Notebook: a four-helix minibinder against a bacterial GAF domain-containing protein

Target, GAF domain-containing protein from Bacteroidota (possibly one domain of it): MNNSIIEPQLRNYPELISQVNALTDGETNLFANLGNIIACLKFSMNWFWVGLYKVENDELVLFMFQGPHACTRIKKGKGVCGAAWERNKSIVVEDVNQFDGHIACNSASKSEIVLPIKNDLGEVVYILDIDSDKLNDFDGEDEKELQKIVAIIEGLI
Binder, starting design, 93 residues: GLKDILQDLIRKAKTPDLRSALEQTYDSYVKFVETADEGASRRIFKLRQDILEGLGGPDSPLGKQFEDFMKRFRVVRREVRARAALRQAALSQ

Co-folded model of the target and the binder:
């Protein structure tokens, strides 16, 4: 009997990065760029949900997204997004039901990757949140490549 | 200064691709400081992760050196932008 071998995710991140660079080149409005970046991520990778939370008044508030409706407010340290904010680190969640304190904004979500986005003072100002309806859909390669998107956004801020 | 950090990393770059990315960062840094060109600033951010990978990751000795450049560049970025904003406000009088 063959043990399950999980293939690495074979996503076309070079094409995604090229598209994001082209879309943002020459556009100076931050919110226009963020809207296009979120759409580009969603369309190119066809993830279940892609969006941003914005840090406001000591909580995360739902910002631009593509996908079904979601939680509007998340406290620091709560859920995957709140934990990423509190830890100031990206988090890869292979199974959301195994994450202590997971907030189930949508029951179809099975795995998740969350990346903080910082200003020039090192403060988290946005959280990039990507949910998949498949288990184990994200790994360290996704984290590494999505940090390139985070860097592009940080350069726009 | 910050140019010295980049020149040291350029001298230590092990591949042509890494050296080219560091040279682009150097040129972009100079352009940004001299002209406040936001495109130059954004190019530095766009190259960050490729440079870190080429230097052996953020925890490697050379990666830490580059992360120090990035941290200090963010300070310069705030200063350059603040001066540009004051110049623009003065020209609006």
């Amino acid at each position: 009997m063959n043990n399950s071998i999980i293939e690495p995710q074979l996503r076309n991140y070079p094409e995604l990065i090229s598209q994001v660079n082209a879309l943002t080149d020459g556009e100076t409005n931050l919110f226009a760029n963020l809207g296009n970046i979120i759409a580009c991520l969603k369309f190119s990778m066809n993830w279940f949900w892609v969006g941003l939370y914005k840090v406001e008044n000591d909580e995360l508030v739902l910002f631009m997204f593509q996908g079904p409706h979601a939680c509007t407010r998340i406290k620091k340290g709560k859920g995957v997004c709140g934990a990423a904010w509190e830890r100031n680190k990206s988090i890869v969640v292979e199974d959301v039901n195994q994450f202590d304190g997971h907030i189930a904004c949508n029951s179809a979500s099975k795995s998740e990757i969350v990346l903080p986005i910082k200003n020039d003072l090192g403060e988290v100002v946005y959280i990039l949140d990507i949910d998949s309806d498949k288990l184990n859909d994200f790994d360290g390669e996704d984290e590494k490549e999505l940090q390139k998107i985070v860097a592009i956004i940080e350069g726009l801020i | 200064g910050l140019k010295d950090i980049l020149q040291d990393l350029i001298r230590k770059a092990k591949t042509p691709d890494l050296r080219s990315a560091l040279e682009q960062t150097y040129d972009s840094y100079v352009k940004f400081v001299e002209t406040a060109d936001e495109g130059a600033s954004r190019r530095i951010f766009k190259l960050r992760q490729d440079i870190l990978e080429g230097l052996g990751g953020p925890d490697s000795p050379l990666g830490k050196q580059f992360e120090d450049f990035m941290k200090r560049f963010r300070v310069v970025r705030r200063e350059v932008r603040a001066r540009a904003a004051l110049r623009q406000a003065a020209l609006s009088q």

The structures and binding effects below all come from computation; none was measured. Whether any of these designs binds in reality is unknown.

GAF domains are small sensory modules, many of which bind small molecules. The site on this one combines a helical stretch, Lys144 to Leu156, with the loop Asn119 to Leu121 and a patch around Asn21 to Thr28. It is rich in charge: Asp25, Glu27, Asp120, Glu145 and Glu154 are acidic, while Lys118, Lys144 and Lys148 are basic. Several backbone groups are also open to hydrogen bonding.

The starting binder meets this surface with helices 3 and 4. On helix 3, Arg42 lies against target Gly155 and Leu156, Phe45 against Glu154 and Gly155, Lys46 against Asn21, and Gln49 against Gln147 and Lys148. Arg48 forms a salt bridge with Glu154, and Asp50 forms one with Lys148. On helix 4, Arg74 and Arg77 both pair with Asp120, and Arg74 also pairs with Glu154. The side chains of Arg74, Arg77, Arg78 and Arg81 hydrogen-bond to the target's backbone at Asn119, Gly155, Asp120 and Ile157 respectively. Each mutant below is made from the running best, which at first is this design.

Trial 1. Variant Arg42Tyr/Phe45Ile/Gln49Glu, scored against the target: a large predicted loss in affinity. The running best stays as it is. All three positions are on binder helix 3, where Arg42 covers target Gly155 and Leu156, Phe45 covers Glu154 and Gly155, and Gln49 covers Gln147 and Lys148. The model finds no reliable placement for the mutant, so its new contacts cannot be read. Replacing Phe45 with isoleucine removes an aromatic ring, which may contribute, but three mutations arrive together and the loss cannot be assigned to any one of them.

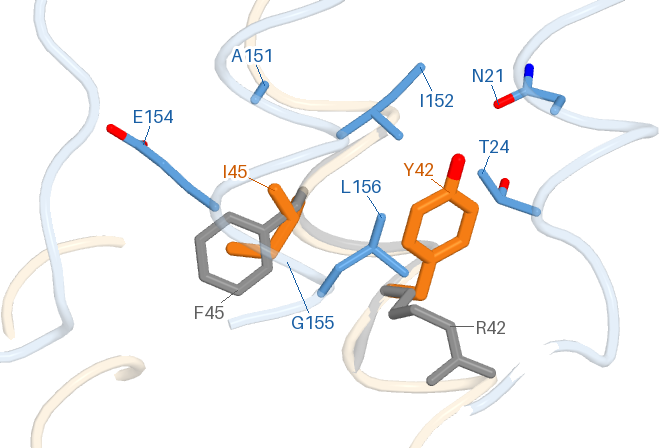
Close-up of Phe45Ile and Arg42Tyr, laid onto the earlier design's pose, with target residues including Glu154, Gly155 and Leu156; the old side chains are gray, the new ones orange and the target blue. Only one of the repeated predictions is pictured each time, with dashes for its possible hydrogen bonds; the text goes by what most predictions agree on, which may be fewer bonds.

Trial 2. All told, the Lys46Asn variant is predicted to bind the target about as strongly as before. The running best is unchanged. Lys46, on helix 3, rests against target Asn21; Asn46 hydrogen-bonds to that residue instead. Nearby, binder Arg42 gains hydrogen bonds to the target's backbone at Thr24 and Glu27. A plausible reading is that the shorter side chain trades packing for a polar contact, with little net effect.

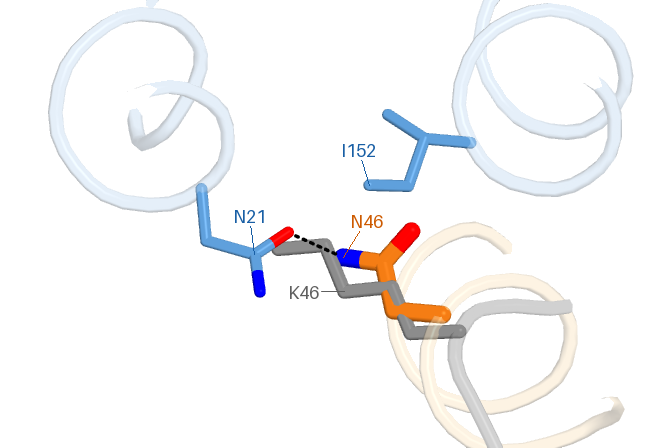
Close-up of Lys46Asn, with target residues Asn21 and Ile152.

Trial 3. Variant Arg77Glu behaves, in the prediction, as a badly compromised binder, and it is not carried forward. Arg77 sits on helix 4, where it packs on target Asp120, forms a salt bridge with it and hydrogen-bonds to the backbone of Gly155. The mutant gives no dependable pose. The likely reason is charge: glutamate is negative, so it would repel Asp120 where arginine attracts it.

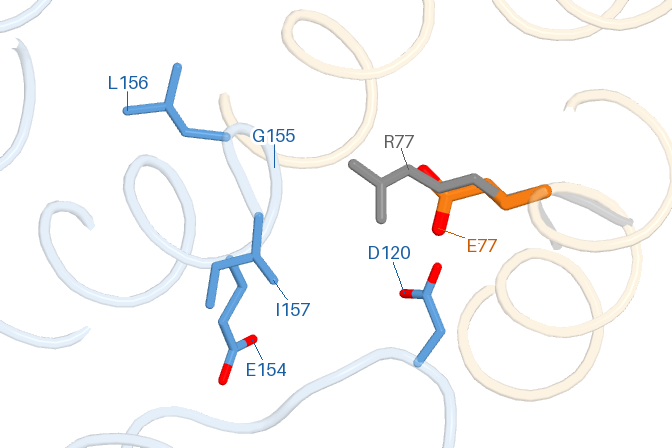
Close-up of Arg77Glu, laid onto the earlier design's pose, with target residues including Asp120, Glu154 and Gly155.

Trial 4. For variant Phe45Arg, the predicted affinity shows a large loss. The running best stands. Phe45 faces target Glu154 and Gly155 from helix 3, and once it is replaced the model no longer settles on a binding arrangement. Arginine could in principle pair with Glu154, yet the mutant still fares far worse. This suggests that the nonpolar, aromatic character of phenylalanine matters more here than an added positive charge.

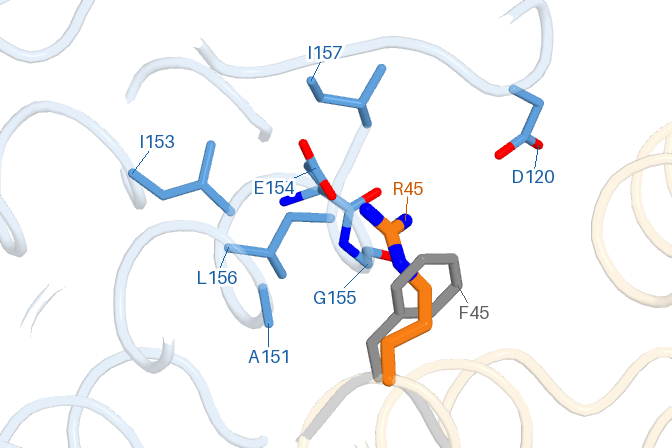
Close-up of Phe45Arg, laid onto the earlier design's pose, with target residues including Ala151, Glu154, Gly155 and Leu156.

Trial 5. Variant Arg42Asp, scored against the target: a large predicted loss in affinity, so the running best is kept. This mutation stands alone at a position that trial 1 changed only in company. Arg42 lies along target Gly155 and Leu156; for Asp42 no trustworthy contacts can be read. Aspartate is much shorter and carries the opposite charge, so it probably cannot cover the same surface.

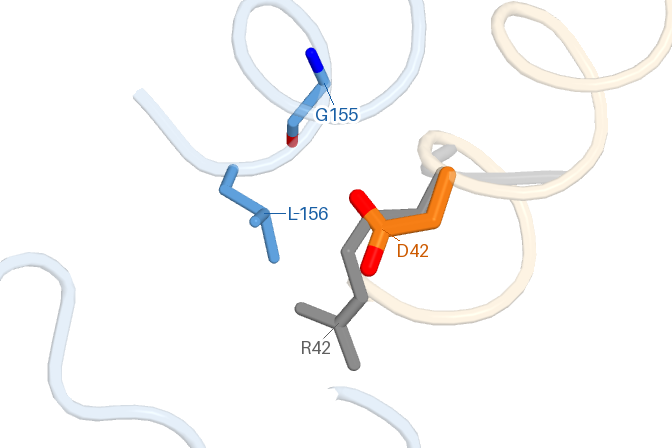
Close-up of Arg42Asp, laid onto the earlier design's pose, with target residues Gly155 and Leu156.

Trial 6. All told, the Arg42Gln/Arg74Ile/Arg77Val variant is predicted to bind the target far more weakly. None of its mutations is kept. Three arginines disappear at once: Arg42 from its place against Gly155 and Leu156, and Arg74 and Arg77 from their salt bridges with Asp120. Arg74 also gives up its pairing with Glu154. The pose is too uncertain to show what replaces these contacts. Losing so much positive charge beside acidic residues is a likely cause, though the three contributions cannot be separated.

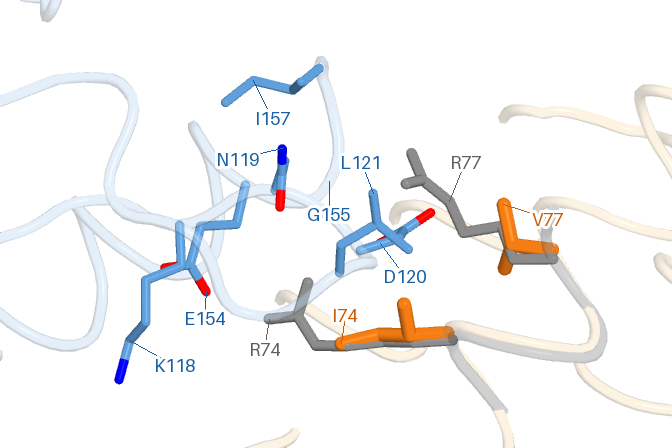
Close-up of Arg74Ile and Arg77Val, laid onto the earlier design's pose, with target residues including Asn119, Asp120, Glu154 and Gly155.

Trial 7. Variant Arg77His behaves, in the prediction, as a severely compromised binder, and the running best does not change. Histidine is polar and can sometimes carry a positive charge, which makes it a milder replacement than glutamate. Even so, the model loses its confident placement. Histidine is shorter and usually mostly neutral, so it probably makes a poor stand-in for arginine's pairing with target Asp120 and its reach to the Gly155 backbone.

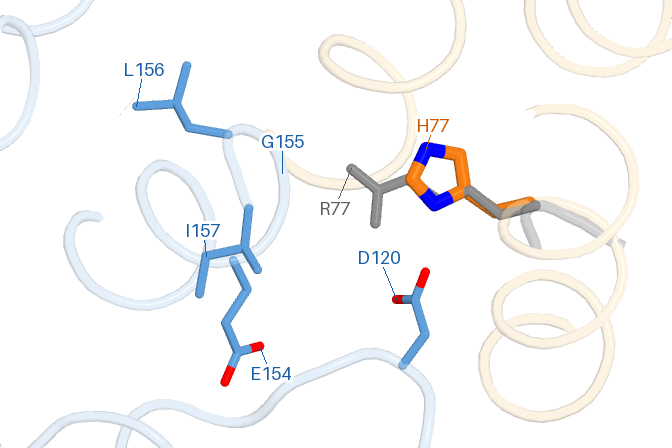
Close-up of Arg77His, laid onto the earlier design's pose, with target residues including Asp120, Glu154 and Gly155.

Trial 8. For variant Arg74Phe, the predicted affinity shows a clear loss, though not one of the largest. The running best remains. Here the pose holds and the contacts can be compared. Arg74 pairs with target Asp120 and Glu154 and hydrogen-bonds to the backbone of Asn119; Phe74 only packs against Asn119 and Asp120. Arg42 and Arg77 each gain a backbone hydrogen bond, to Glu27 and Glu154, while Arg77 no longer packs on Asp120. An uncharged ring cannot replace the two salt bridges, which probably accounts for the loss.

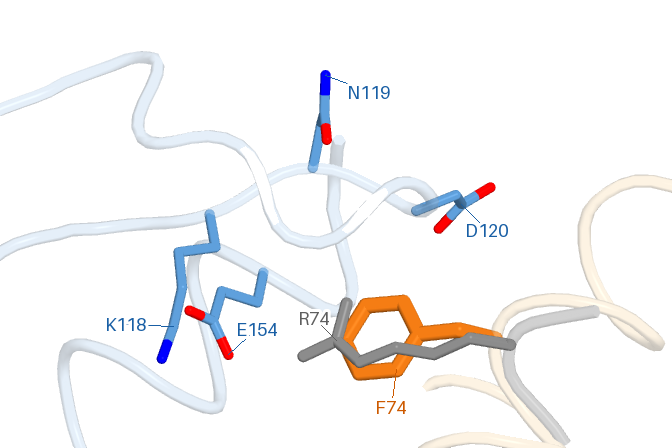
Close-up of Arg74Phe, with target residues Lys118, Asn119, Asp120 and Glu154.

Trial 9. Variant Arg77Leu, scored against the target: a large predicted loss in affinity. The design stays as it was. Leucine is nonpolar, so it can neither pair with target Asp120 nor hydrogen-bond to the Gly155 backbone, as Arg77 does. No firm pose emerges. At this position an acidic, a mostly neutral polar and a greasy side chain have now each been tried alone, all with the same large predicted penalty.

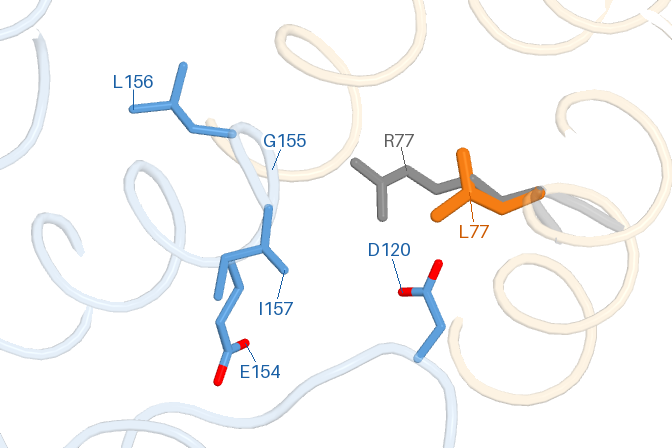
Close-up of Arg77Leu, laid onto the earlier design's pose, with target residues including Asp120, Glu154 and Gly155.

Trial 10. All told, the Lys46Arg variant is predicted to bind the target far more strongly, and it becomes the running best. Lys46 only packs on target Asn21, whereas Arg46 packs there and hydrogen-bonds to it as well. Arg42 again gains its hydrogen bonds to the backbone of Thr24 and Glu27. Those same gains came with Lys46Asn, which changed little, so they are unlikely to explain the improvement alone. Arginine's combination of length and hydrogen-bonding capacity is a reasonable inference, but the contacts look modest for so large an effect.

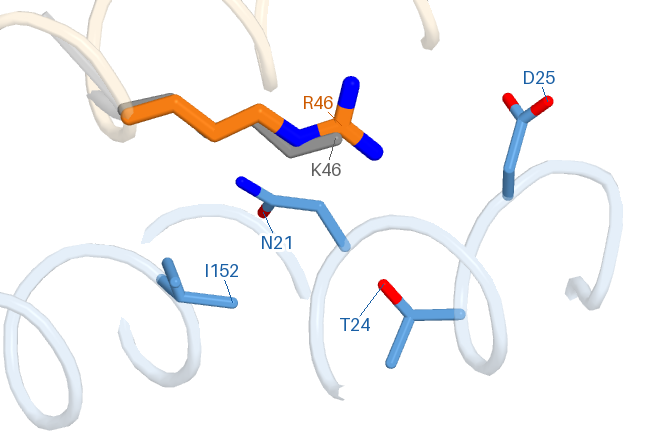
Close-up of Lys46Arg, with target residues Asn21, Thr24, Asp25 and Ile152.

Trial 11. Variant Arg46Tyr/Arg77Glu/Arg81Tyr behaves, in the prediction, as a badly compromised binder. The running best keeps its arginines. Arg46 touches target Asn21, Arg77 pairs with Asp120, and Arg81, further along helix 4, hydrogen-bonds to the backbone of Ile157. The mutant's own contacts cannot be trusted. Arg77Glu was just as damaging alone in the starting design, so it could account for the result; what the two tyrosines do remains open.

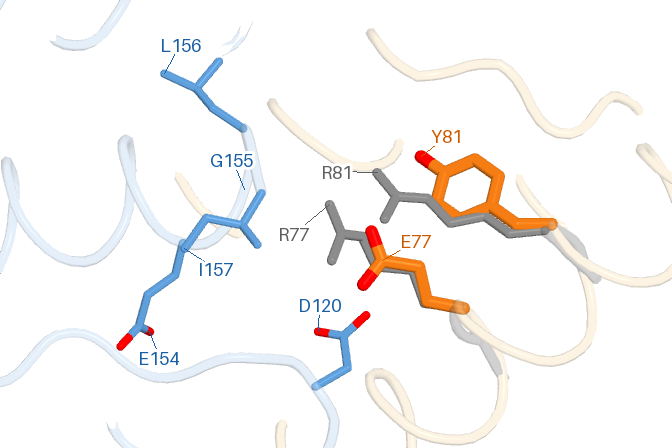
Close-up of Arg77Glu and Arg81Tyr, laid onto the earlier design's pose, with target residues including Asp120, Gly155 and Ile157.

Trial 12. For variant Arg43Lys, the predicted affinity is at parity with the running best, which is retained. Residue 43 is on helix 3 but has no lasting contact with the target, either as arginine or as lysine. Elsewhere, Arg77 begins to pack on Gly155 and Arg46 loses its hydrogen bond to Asn21. A swap that keeps the positive charge, at a position away from the contacts, would be expected to matter little.

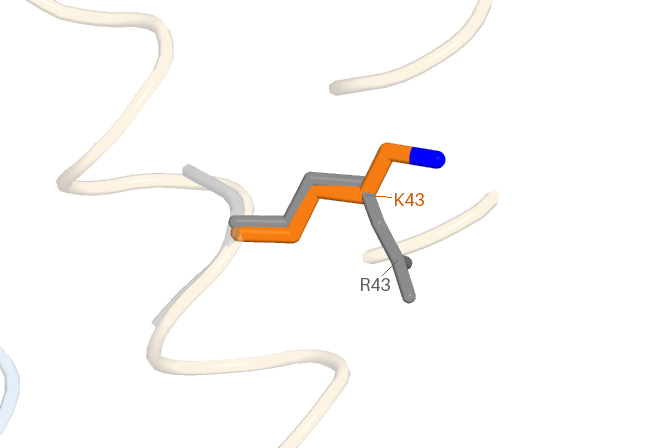
Close-up of Arg43Lys, with no target residue close enough to be drawn.

Trial 13. Variant Pro16Ala/Gln49Met/Asp50Thr, scored against the target: a clear predicted gain in affinity. All three mutations are carried forward. Residue 16, on helix 2, has no steady target contact before or after. Met49 packs on Gln147 and Lys148 just as Gln49 did, while Thr50 gives up the salt bridge with Lys148 and makes only a fleeting contact with it. Arg46 also loses its hydrogen bond to Asn21. The contacts therefore do not explain the gain, and no single mutation can be credited. The salt bridge from residue 50 does at least appear dispensable in this combination.

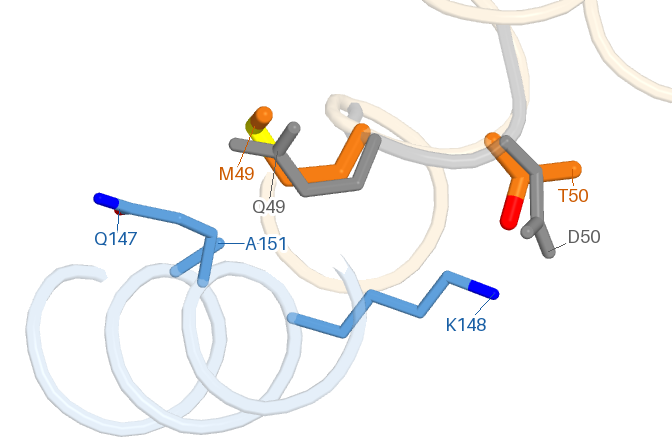
Close-up of Gln49Met and Asp50Thr, with target residues Gln147, Lys148 and Ala151.

Trial 14. All told, the Arg77Asp variant is predicted to bind the target far more weakly. The running best holds. In this background Arg77 hydrogen-bonds to the backbone of both Gly155 and Ile157, besides pairing with Asp120. Aspartate is short and negative, so it would face target Asp120 with like charge, a probable reason why no convincing pose is found.

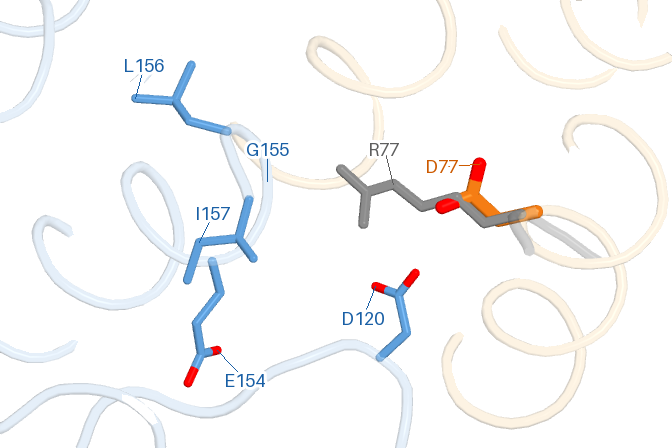
Close-up of Arg77Asp, with target residues including Asp120, Glu154, Gly155 and Ile157.

Trial 15. Variant Arg48Tyr behaves, in the prediction, as a clearly improved binder and becomes the running best. Arg48 forms a salt bridge with target Glu154; Tyr48 gives that up for a marginal contact with Ala151. Around it, Phe45 now packs on Ala151 and Arg77 on Gly155, while Arg74 loses its hydrogen bond to the Asn119 backbone. Added nonpolar contact around Ala151 may outweigh the lost salt bridge, particularly as Arg74 can still pair with Glu154.

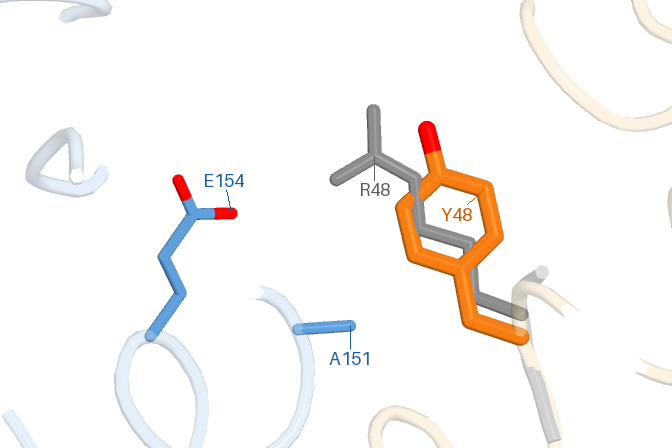
Close-up of Arg48Tyr, with target residues Ala151 and Glu154.

Trial 16. For variant Glu53Asp, the predicted affinity is at parity, and Glu53 stays. From the end of helix 3, Glu53 packs on target Lys144 and pairs with Lys148, though it also lies near the like-charged Glu145. Asp53 pairs with Lys144 instead. Both side chains are negative and both find a lysine, which may be why the change makes little difference.

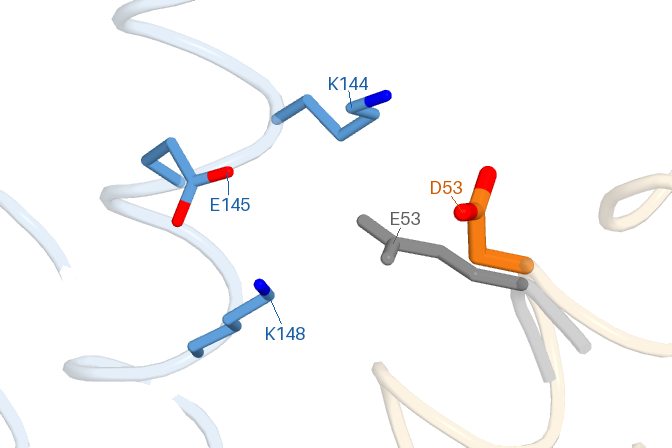
Close-up of Glu53Asp, with target residues Lys144, Glu145 and Lys148.

The best design overall is the running best left by trial 15. It carries Pro16Ala, Lys46Arg, Arg48Tyr, Gln49Met and Asp50Thr, and its predicted affinity is far better than that of the starting design. The model is confident of its interface, in which Arg46 now forms a salt bridge with target Asp25 while still packing on Asn21.

Binder, final design: GLKDILQDLIRKAKTADLRSALEQTYDSYVKFVETADEGASRRIFRLYMTILEGLGGPDSPLGKQFEDFMKRFRVVRREVRARAALRQAALSQ

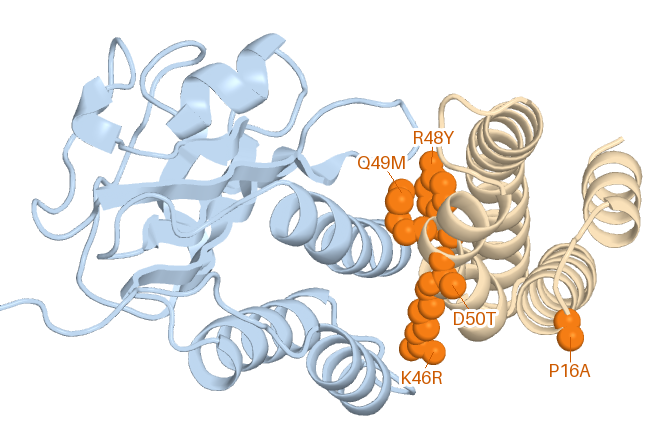
The whole final complex, with the target in pale blue, the binder in pale orange, and the side chains that differ from the start as orange spheres.

What this target wants from a binder, as far as the predictions go, is a positively charged helix 4 beside a helix 3 that mixes nonpolar and charged contacts. Position 77 is the clearest case. The predictions favor arginine, facing Asp120 and the backbone near Gly155; glutamate, histidine, leucine and aspartate each bring a large loss alone. Position 74 also favors arginine, since phenylalanine keeps the packing but loses the pairing with Asp120 and Glu154. Arg81 reaches the Ile157 backbone, but it was changed only alongside other mutations, so its importance is unsettled.

On helix 3, position 45 favors phenylalanine against Ala151, Glu154 and Gly155. Arginine fails there alone, while isoleucine was tried only in company. Position 42 favors arginine over aspartate; tyrosine and glutamine appeared only in combinations that failed. Position 46 favors arginine over lysine, with asparagine no better than lysine. Its hydrogen bond to Asn21 comes and goes without a matching change in predicted affinity, so that bond alone is not the lesson. Position 48 favors tyrosine over arginine, which shows that a salt bridge is not always worth keeping. Methionine at 49 and threonine at 50 belong to a successful combination, but their separate effects are unknown. Position 53 accepts either acidic side chain near Lys144 and Lys148.

The main thing to avoid is negative charge facing Asp120. The next is giving up the arginines at 42, 74 and 77 or the aromatic ring at 45.